User: The target is transcription elongation factor 1 homolog from Microsporidia.

Target sequence: MGRKKTLRSKLRTKKKKHALESRFNCPECSNENVVHCKVDRKINRGSAFCTVCGASFGCSVNNLTQPIDVYSNWIDSLTDK

Starting antibody Fv, numbered sequentially along each chain: VH: QVQLVQSGGEVKKPGASVKVSCKASGYTFTDYGISWVRQAPGQGLEWMGWINAYSGETNYEQKFQGRVTMTTDTSTGTAYMELRSLTSDDTAVYYCARGPPILFNPNGGSSLMVWGQGTTVTVSS VL: DIQLTQSPDSLAVSLGERATINCKSSQSLFDSEDGKNYLAWYQQKPGQPPKLLIYWASIRRSGVPDRFSGSGSGTDFTLTISSLQAEDVAVYYCQQSYSSSLTFGGGTKVDIK

Computed backbone of the complex, before any changes:
Amino acid sequence: MGRKKTLRSKLRTKKKKHALESRFNCPECSNENVVHCKVDRKINRGSAFCTVCGASFGCSVNNLTQPIDVYSNWIDSLTDK
Amino acid sequence: QVQLVQSGGEVKKPGASVKVSCKASGYTFTDYGISWVRQAPGQGLEWMGWINAYSGETNYEQKFQGRVTMTTDTSTGTAYMELRSLTSDDTAVYYCARGPPILFNPNGGSSLMVWGQGTTVTVSS
Amino acid sequence: DIQLTQSPDSLAVSLGERATINCKSSQSLFDSEDGKNYLAWYQQKPGQPPKLLIYWASIRRSGVPDRFSGSGSGTDFTLTISSLQAEDVAVYYCQQSYSSSLTFGGGTKVDIK
Repeated sequence: MGRKKTLRSKLRTKKKKHALESRFNCPECSNENVVHCKVDRKINRGSAFCTVCGASFGCSVNNLTQPIDVYSNWIDSLTDK
Repeated sequence: QVQLVQSGGEVKKPGASVKVSCKASGYTFTDYGISWVRQAPGQGLEWMGWINAYSGETNYEQKFQGRVTMTTDTSTGTAYMELRSLTSDDTAVYYCARGPPILFNPNGGSSLMVWGQGTTVTVSS
Repeated sequence: DIQLTQSPDSLAVSLGERATINCKSSQSLFDSEDGKNYLAWYQQKPGQPPKLLIYWASIRRSGVPDRFSGSGSGTDFTLTISSLQAEDVAVYYCQQSYSSSLTFGGGTKVDIK
């Protein structure tokens, strides 16, 4: 993995992870393919983040949860008003 | 709405310590880290360090290593920055700020999207 | 530490004219793995916290007017205000997040001539 990653010099560990994030349309700013989703199963959390407007969302996950499910939860949270 | 609300201004004598609080609301506190940035009167911005609100892991700027302690209270969603052995050079406005989720920023390096209102700390004899 | 040098320290620009602020980094902020430059720009008005304008060198944050643009790559970056407005009088800071130890430029004060 190499994101933010990516610890630089003495750090070479992290790259990773690529075809990796799914890209989705942002529900806040409506830009296409700008939302990234990640799941961390070690702490059972998922996060979504828009690279254009900075809107974000977090939720609990389990062993079956995929990045697209995090996005779906975000969308659901906005329509449950 | 996402907010960071800081404790009120303080006046301290040299040699004392100060502990500034930063109350977060409007988001899941433990999904993010908090950076602390200060600004001396008439001067630029100086990053002091970052704390992971989930793990408690910290990364301090070298200049503050040994003098600063950053903590969180996850039950209240509050971050704290304590600076010890104050001198007049520590007179500044202290800001807390938040970037993207930790999953996208595991080492704390990020742009800072949400800022507290600032806490003025004055160190004078 | 990565040093950021802003220039000029201050500038005065007539209303409606272009303002140009430069930020030079002591090392490259470009990450070849994701193709991004880890450079941000902030605006700060007196008595207020900084406000993020631009991140990844050129991405304008939602709600920031179109007259603000960022450009550059590697070590040399520019913030441009294409038509200066009265409300743009502020100090502008660049910031790198390539390193986990963040640093800011020294600031550029923008005034109306």

Advisor: All structures and binding effects here are model predictions, not experimental findings.

User: The first mutant combines VH F104L and VL I59L. Phe104 rests against target residues 36–38 and 47–49, while Ile59 grazes target Thr51 and Val52. Does recognition improve?

Advisor: No, predicted recognition worsens, and the starting design remains the baseline. No reliable pose emerges. Leucine may cover those strands less well than a ring, though neither change is isolated.

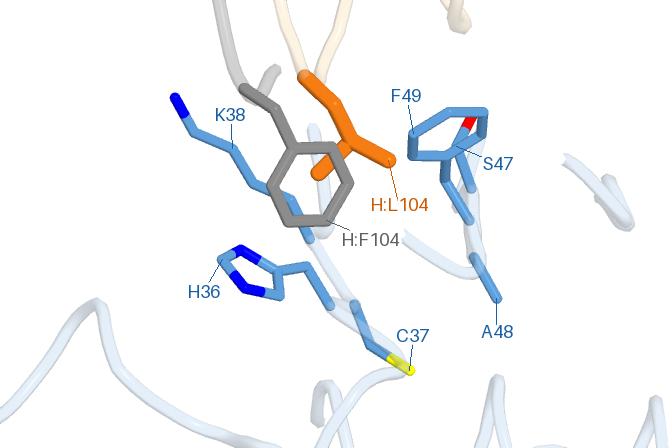
VH F104L near target His36, Lys38 and Phe49, with the old side chain gray, the new orange and target residues blue. Here and below, any dashes link polar atoms that lie close in one sampled model; the text counts only contacts that most of the models share.

User: VH Thr28 brushes target Arg45, and VH Tyr54 lies against target Ile43. Would T28N with Y54W raise or lower binding?

Advisor: Neither; predicted binding stays about level, so the baseline stands. Asn28 still brushes target Arg45, and in a shifted pose Trp54 reaches it too, without evident benefit.

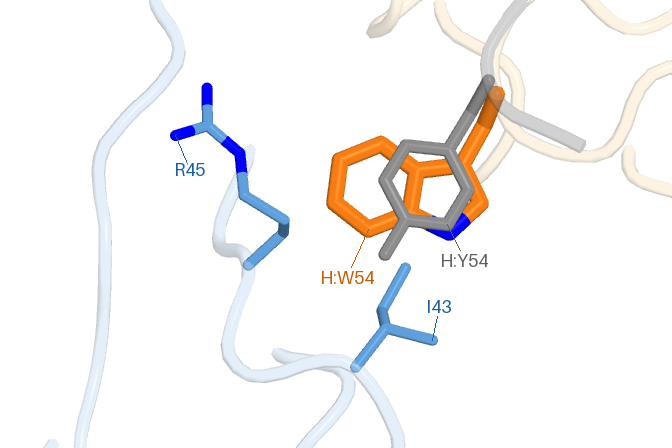
VH Y54W beside target Ile43 and Arg45.

User: VH Leu103 contacts target Lys38, Asp40, Gly46 and Ser47, its backbone hydrogen-bonding to that lysine. Assume VH L103E and F104P are introduced. Does binding drop?

Advisor: Yes, it is predicted to drop sharply, with no dependable pose. A charge and a backbone-constraining proline probably spoil this hydrophobic stretch of CDR-H3.

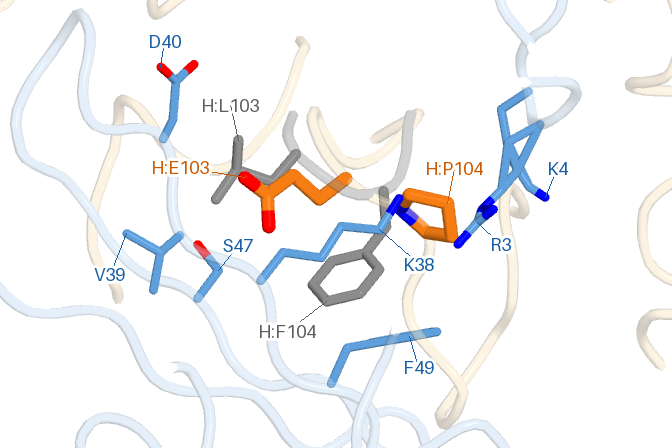
VH L103E and F104P, overlaid on the earlier pose near target Lys38, Asp40 and Phe49.

User: VH Tyr32 hydrogen-bonds to target Ser56. Predict how VH Y32R with L103Y affects complex formation.

Advisor: It is predicted to be strongly disfavoured. Without a trustworthy pose, crowding by the larger Tyr103 or loss of that bond is only a guess.

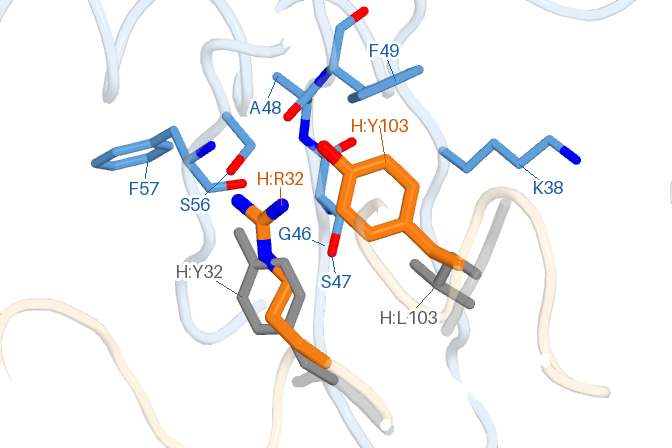
VH L103Y and Y32R, overlaid on the earlier pose near target Lys38, Ser47 and Ser56.

User: Next come VH D31S and F104L with VL Y38W and Y55F. Asp31 forms a salt bridge with target Arg45, Tyr38 has no stable contact, and Tyr55 hydrogen-bonds to the target backbone at Thr51 and Val52. Tighter, looser or the same?

Advisor: Much looser, the prediction says, with no settled pose. Removing the charge and hydroxyl may compound the loss of the Phe104 ring.

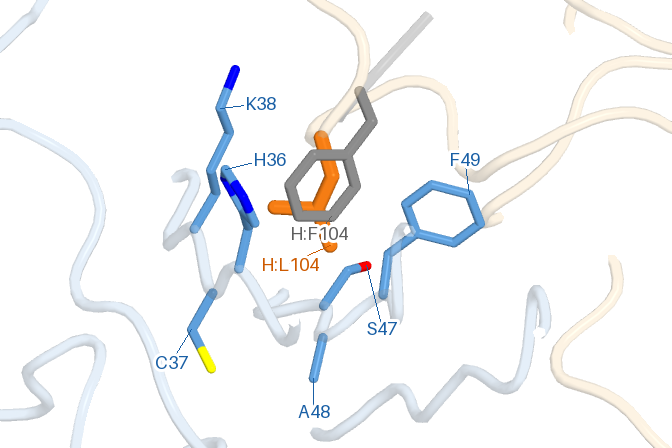
VH F104L, overlaid on the earlier pose near target His36, Lys38 and Phe49.

User: Rate VH Y32H with VL D34E as positive, negative or null for affinity. Tyr32 bonds to target Ser56; Asp34 makes no lasting contact.

Advisor: Positive, by prediction, so both enter the baseline. His32 keeps the bond with a smaller ring, and Glu34 stays unengaged. VL Ser62 gains a backbone bond to target Val52, while the bond to target Lys38 and a salt bridge to target Lys5 disappear. These contacts don't clearly explain the gain.

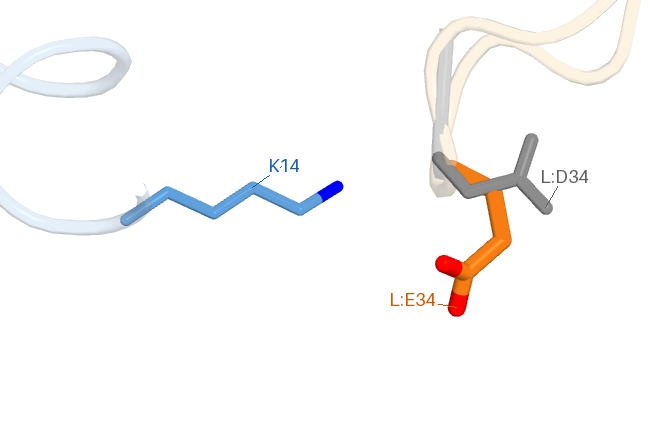
VL D34E with target Lys14.

User: VH D31E and H32Y alter the partners of target Arg45 and Ser56. Do they improve recognition?

Advisor: No, modelled recognition worsens greatly, and the pose is unresolved. Since the starting design accommodates Tyr32, the longer Glu31 is a suspect, but the cause is unclear.

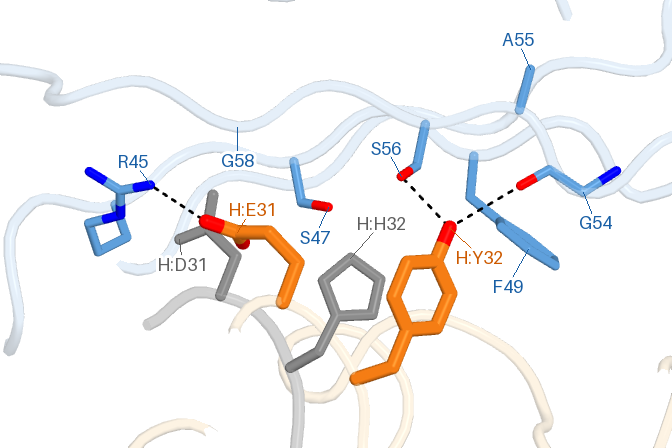
VH D31E and H32Y near target Arg45 and Ser56.

User: VH D31Y replaces the salt-bridge partner of target Arg45, and VL Y55S replaces a tyrosine bonded to target Thr51. Would they raise or lower binding?

Advisor: Raise it, the model predicts, and both carry forward. The pose shifts, with Tyr31 lying against target Arg45, Gly58 and Cys59 and hydrogen-bonding to that cysteine's backbone. Ser55 loses contact, but VL Arg61 now bonds to the backbone of target Thr51. Broad aromatic packing may outweigh an exposed salt bridge, though either change could contribute.

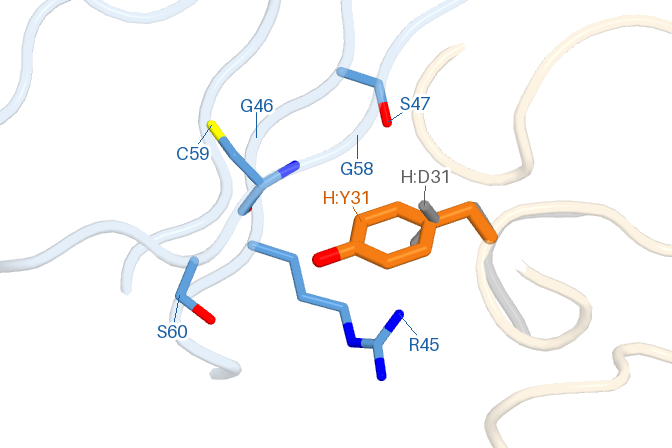
VH D31Y near target Arg45, Gly58 and Cys59.

User: VH Asn107 skims target Leu7, and VL Ser32 has no consistent partner. With VH N107P and VL S32R, does binding drop?

Advisor: Yes, it is predicted to drop. Neither new residue engages, the pose moves, and VH Leu103 leaves target Ser47. Proline may reshape CDR-H3.

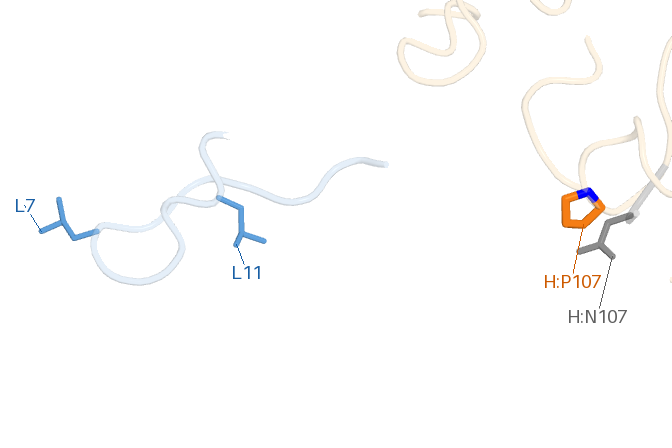
VH N107P with target Leu7 and Leu11.

User: VH Pro101 sits against target Ser47, Phe49 and Ser56, sharing the first two with VH Phe104. Predict complex formation with P101I and F104W.

Advisor: It is predicted to be heavily disfavoured, with no credible pose. Two larger side chains may overfill this patch, and the loop loses proline's rigidity.

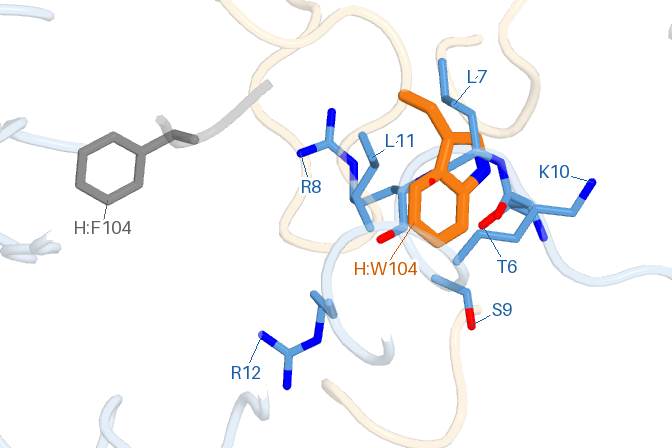
VH F104W, overlaid on the earlier pose with target Thr6 through Arg12.

User: VH Tyr54 contacts target Ile43 and Arg45, and VL Arg61 bonds to the target backbone at Thr51 and Val52. What is the verdict on VH Y54F with VL R61L: tighter, looser or the same?

Advisor: Tighter in the model, making this the baseline. Phe54 keeps both contacts without a hydroxyl, while Leu61 gives up the bonds but stays against target Val52. Nonpolar side chains plausibly suit these hydrophobic partners.

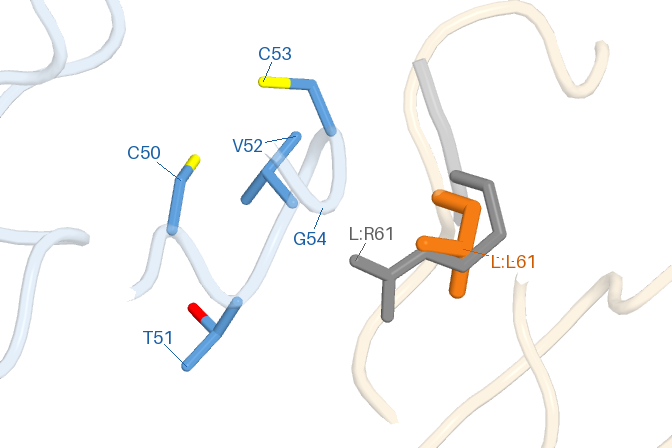
VL R61L near target Thr51 and Val52.

User: VH Arg98 lightly touches target Gly54 and Ser56, and VH Phe104 still spans the strands. Rate R98K with F104Y for affinity.

Advisor: Strongly negative, as computed. Lys98 disengages, and in a shifted pose Tyr104 hydrogen-bonds to the target backbone at His36 and Ser47 but leaves target Cys37. Burying a hydroxyl may cost more than those bonds return.

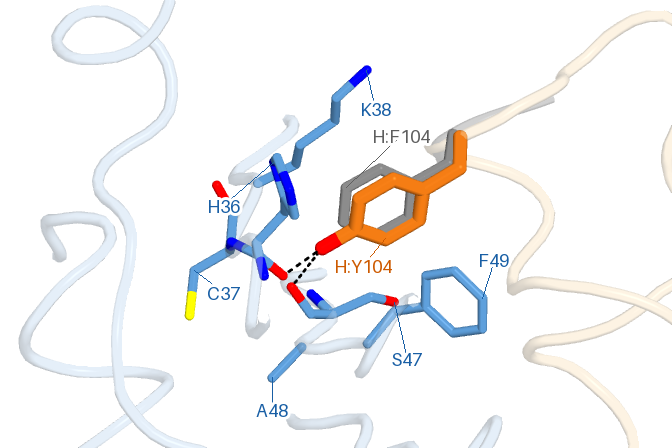
VH F104Y near target His36, Cys37 and Ser47.

User: VH Tyr31 covers target Arg45, Gly58 and Cys59; VL Ile59 grazes target Thr51 and Val52. Do VH Y31R and VL I59T improve recognition?

Advisor: No, predicted recognition is far worse. The pose shifts, and Arg31 holds only target Gly58, while Thr59 keeps the faint contacts. Arginine may be repelled by target Arg45.

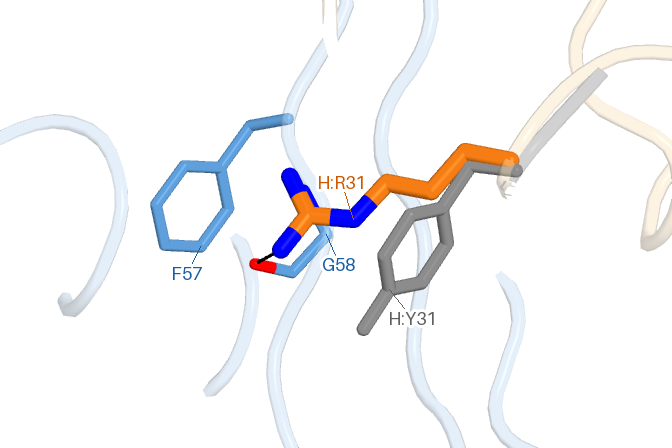
VH Y31R beside target Phe57 and Gly58.

User: VH Thr28 now lacks a stable contact, and VL Ser62 meets target Val52 and Cys53. Would VH T28Y with VL S62T raise or lower binding?

Advisor: Neither; expected binding is about unchanged, and the baseline stays. Tyr28 reaches target Gly58 and Thr62 adds target Cys29, apparently too little to matter.

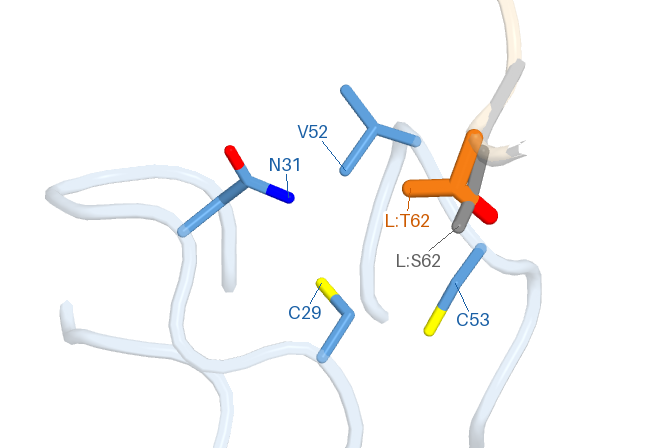
VL S62T near target Cys29, Val52 and Cys53.

User: Assume VH F104Q replaces the ring on the strands, and VL L61W the leucine against target Val52. Does binding drop?

Advisor: Yes, a steep drop is predicted, with no convincing pose. Polar glutamine probably replaces the ring poorly, though tryptophan's bulk could also hurt.

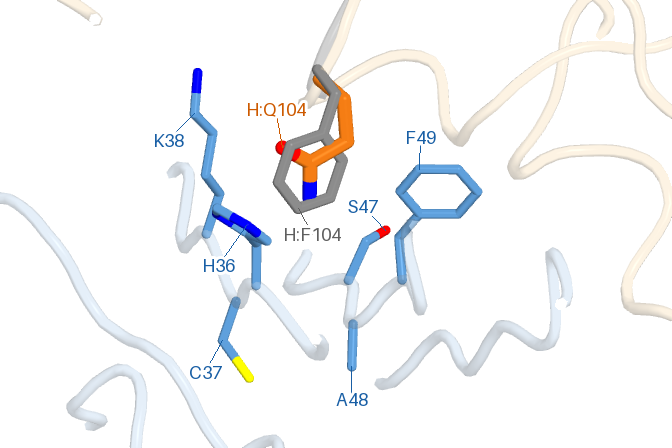
VH F104Q, overlaid on the earlier pose near target His36, Lys38 and Phe49.

User: Predict complex formation for VH T28Y and N105A with VL S55H and S62T. Of the old residues, only Ser62 steadily touches the target, at Val52 and Cys53.

Advisor: It is predicted to be favoured, and all four join the baseline. His55 hydrogen-bonds to the backbone of target Thr51, Thr62 adds target Cys29, Tyr28 grazes target Gly58, and Ala105 stays unengaged. VH Thr30 also gains a bond to target Arg45. Since T28Y with S62T is about neutral, the gain likely involves S55H, N105A or both.

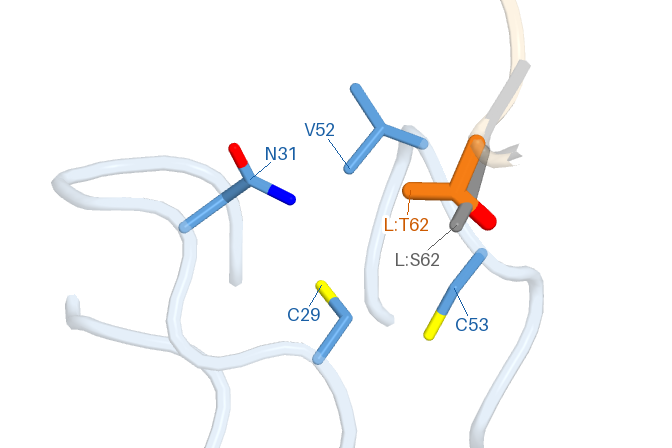
VL S62T with target Cys29, Asn31, Val52 and Cys53.

User: Consider VH Y31E, F54N and L103I with VL I59L. Both old rings contact target Arg45, Leu103 spans target residues 38–40 and 46–47, and Ile59 skims target Val52. Tighter, looser or the same?

Advisor: Looser, by prediction. Glu31 forms a salt bridge with target Arg45 and Leu59 settles against target Val52, but Asn54 disengages, Ile103 loses target Gly46 and Ser47, and VH Thr30 loses its bonds. The charge pair seemingly cannot repay those losses.

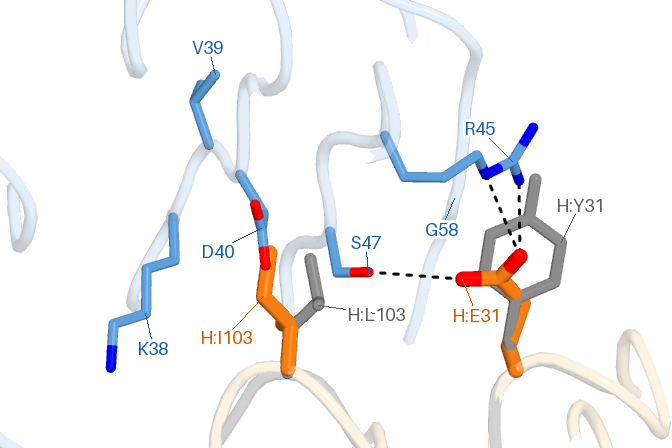
VH L103I and Y31E near target Lys38, Asp40 and Arg45.

User: Which design is best overall?

Advisor: The current baseline, predicted to bind far better than the start, with a confident interface. It carries VH T28Y, D31Y, Y32H, Y54F and N105A, plus VL D34E, Y55H, R61L and S62T.

Final sequence: VH: QVQLVQSGGEVKKPGASVKVSCKASGYYFTYHGISWVRQAPGQGLEWMGWINAFSGETNYEQKFQGRVTMTTDTSTGTAYMELRSLTSDDTAVYYCARGPPILFAPNGGSSLMVWGQGTTVTVSS VL: DIQLTQSPDSLAVSLGERATINCKSSQSLFDSEEGKNYLAWYQQKPGQPPKLLIHWASIRLTGVPDRFSGSGSGTDFTLTISSLQAEDVAVYYCQQSYSSSLTFGGGTKVDIK

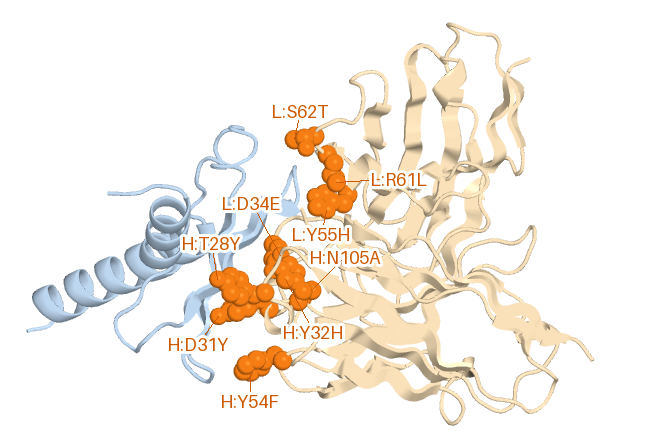
The final complex, with the target pale blue, the binder pale orange and changed side chains as orange spheres.

User: What does this target want from a binder?

Advisor: The predictions favour a hydrophobic CDR-H3, with VH Pro100, Pro101, Leu103, Phe104 and Met113 covering the strands around target Lys38, Ser47 and Phe49. Alongside, they favour aromatic rings at VH 31 and 54 against target Arg45, with hydrogen bonds from VH Thr30 and His32. The target loop at 51–53 suits backbone bonds from VL His55 and Thr62 and nonpolar contact from VL Trp56 and Leu61.

They argue against replacing VH Leu103 or Phe104, adding prolines to CDR-H3, or swapping VH Tyr31 for a charged residue. Every such mutant fares worse, although each carries other changes too, so these preferences remain inferences.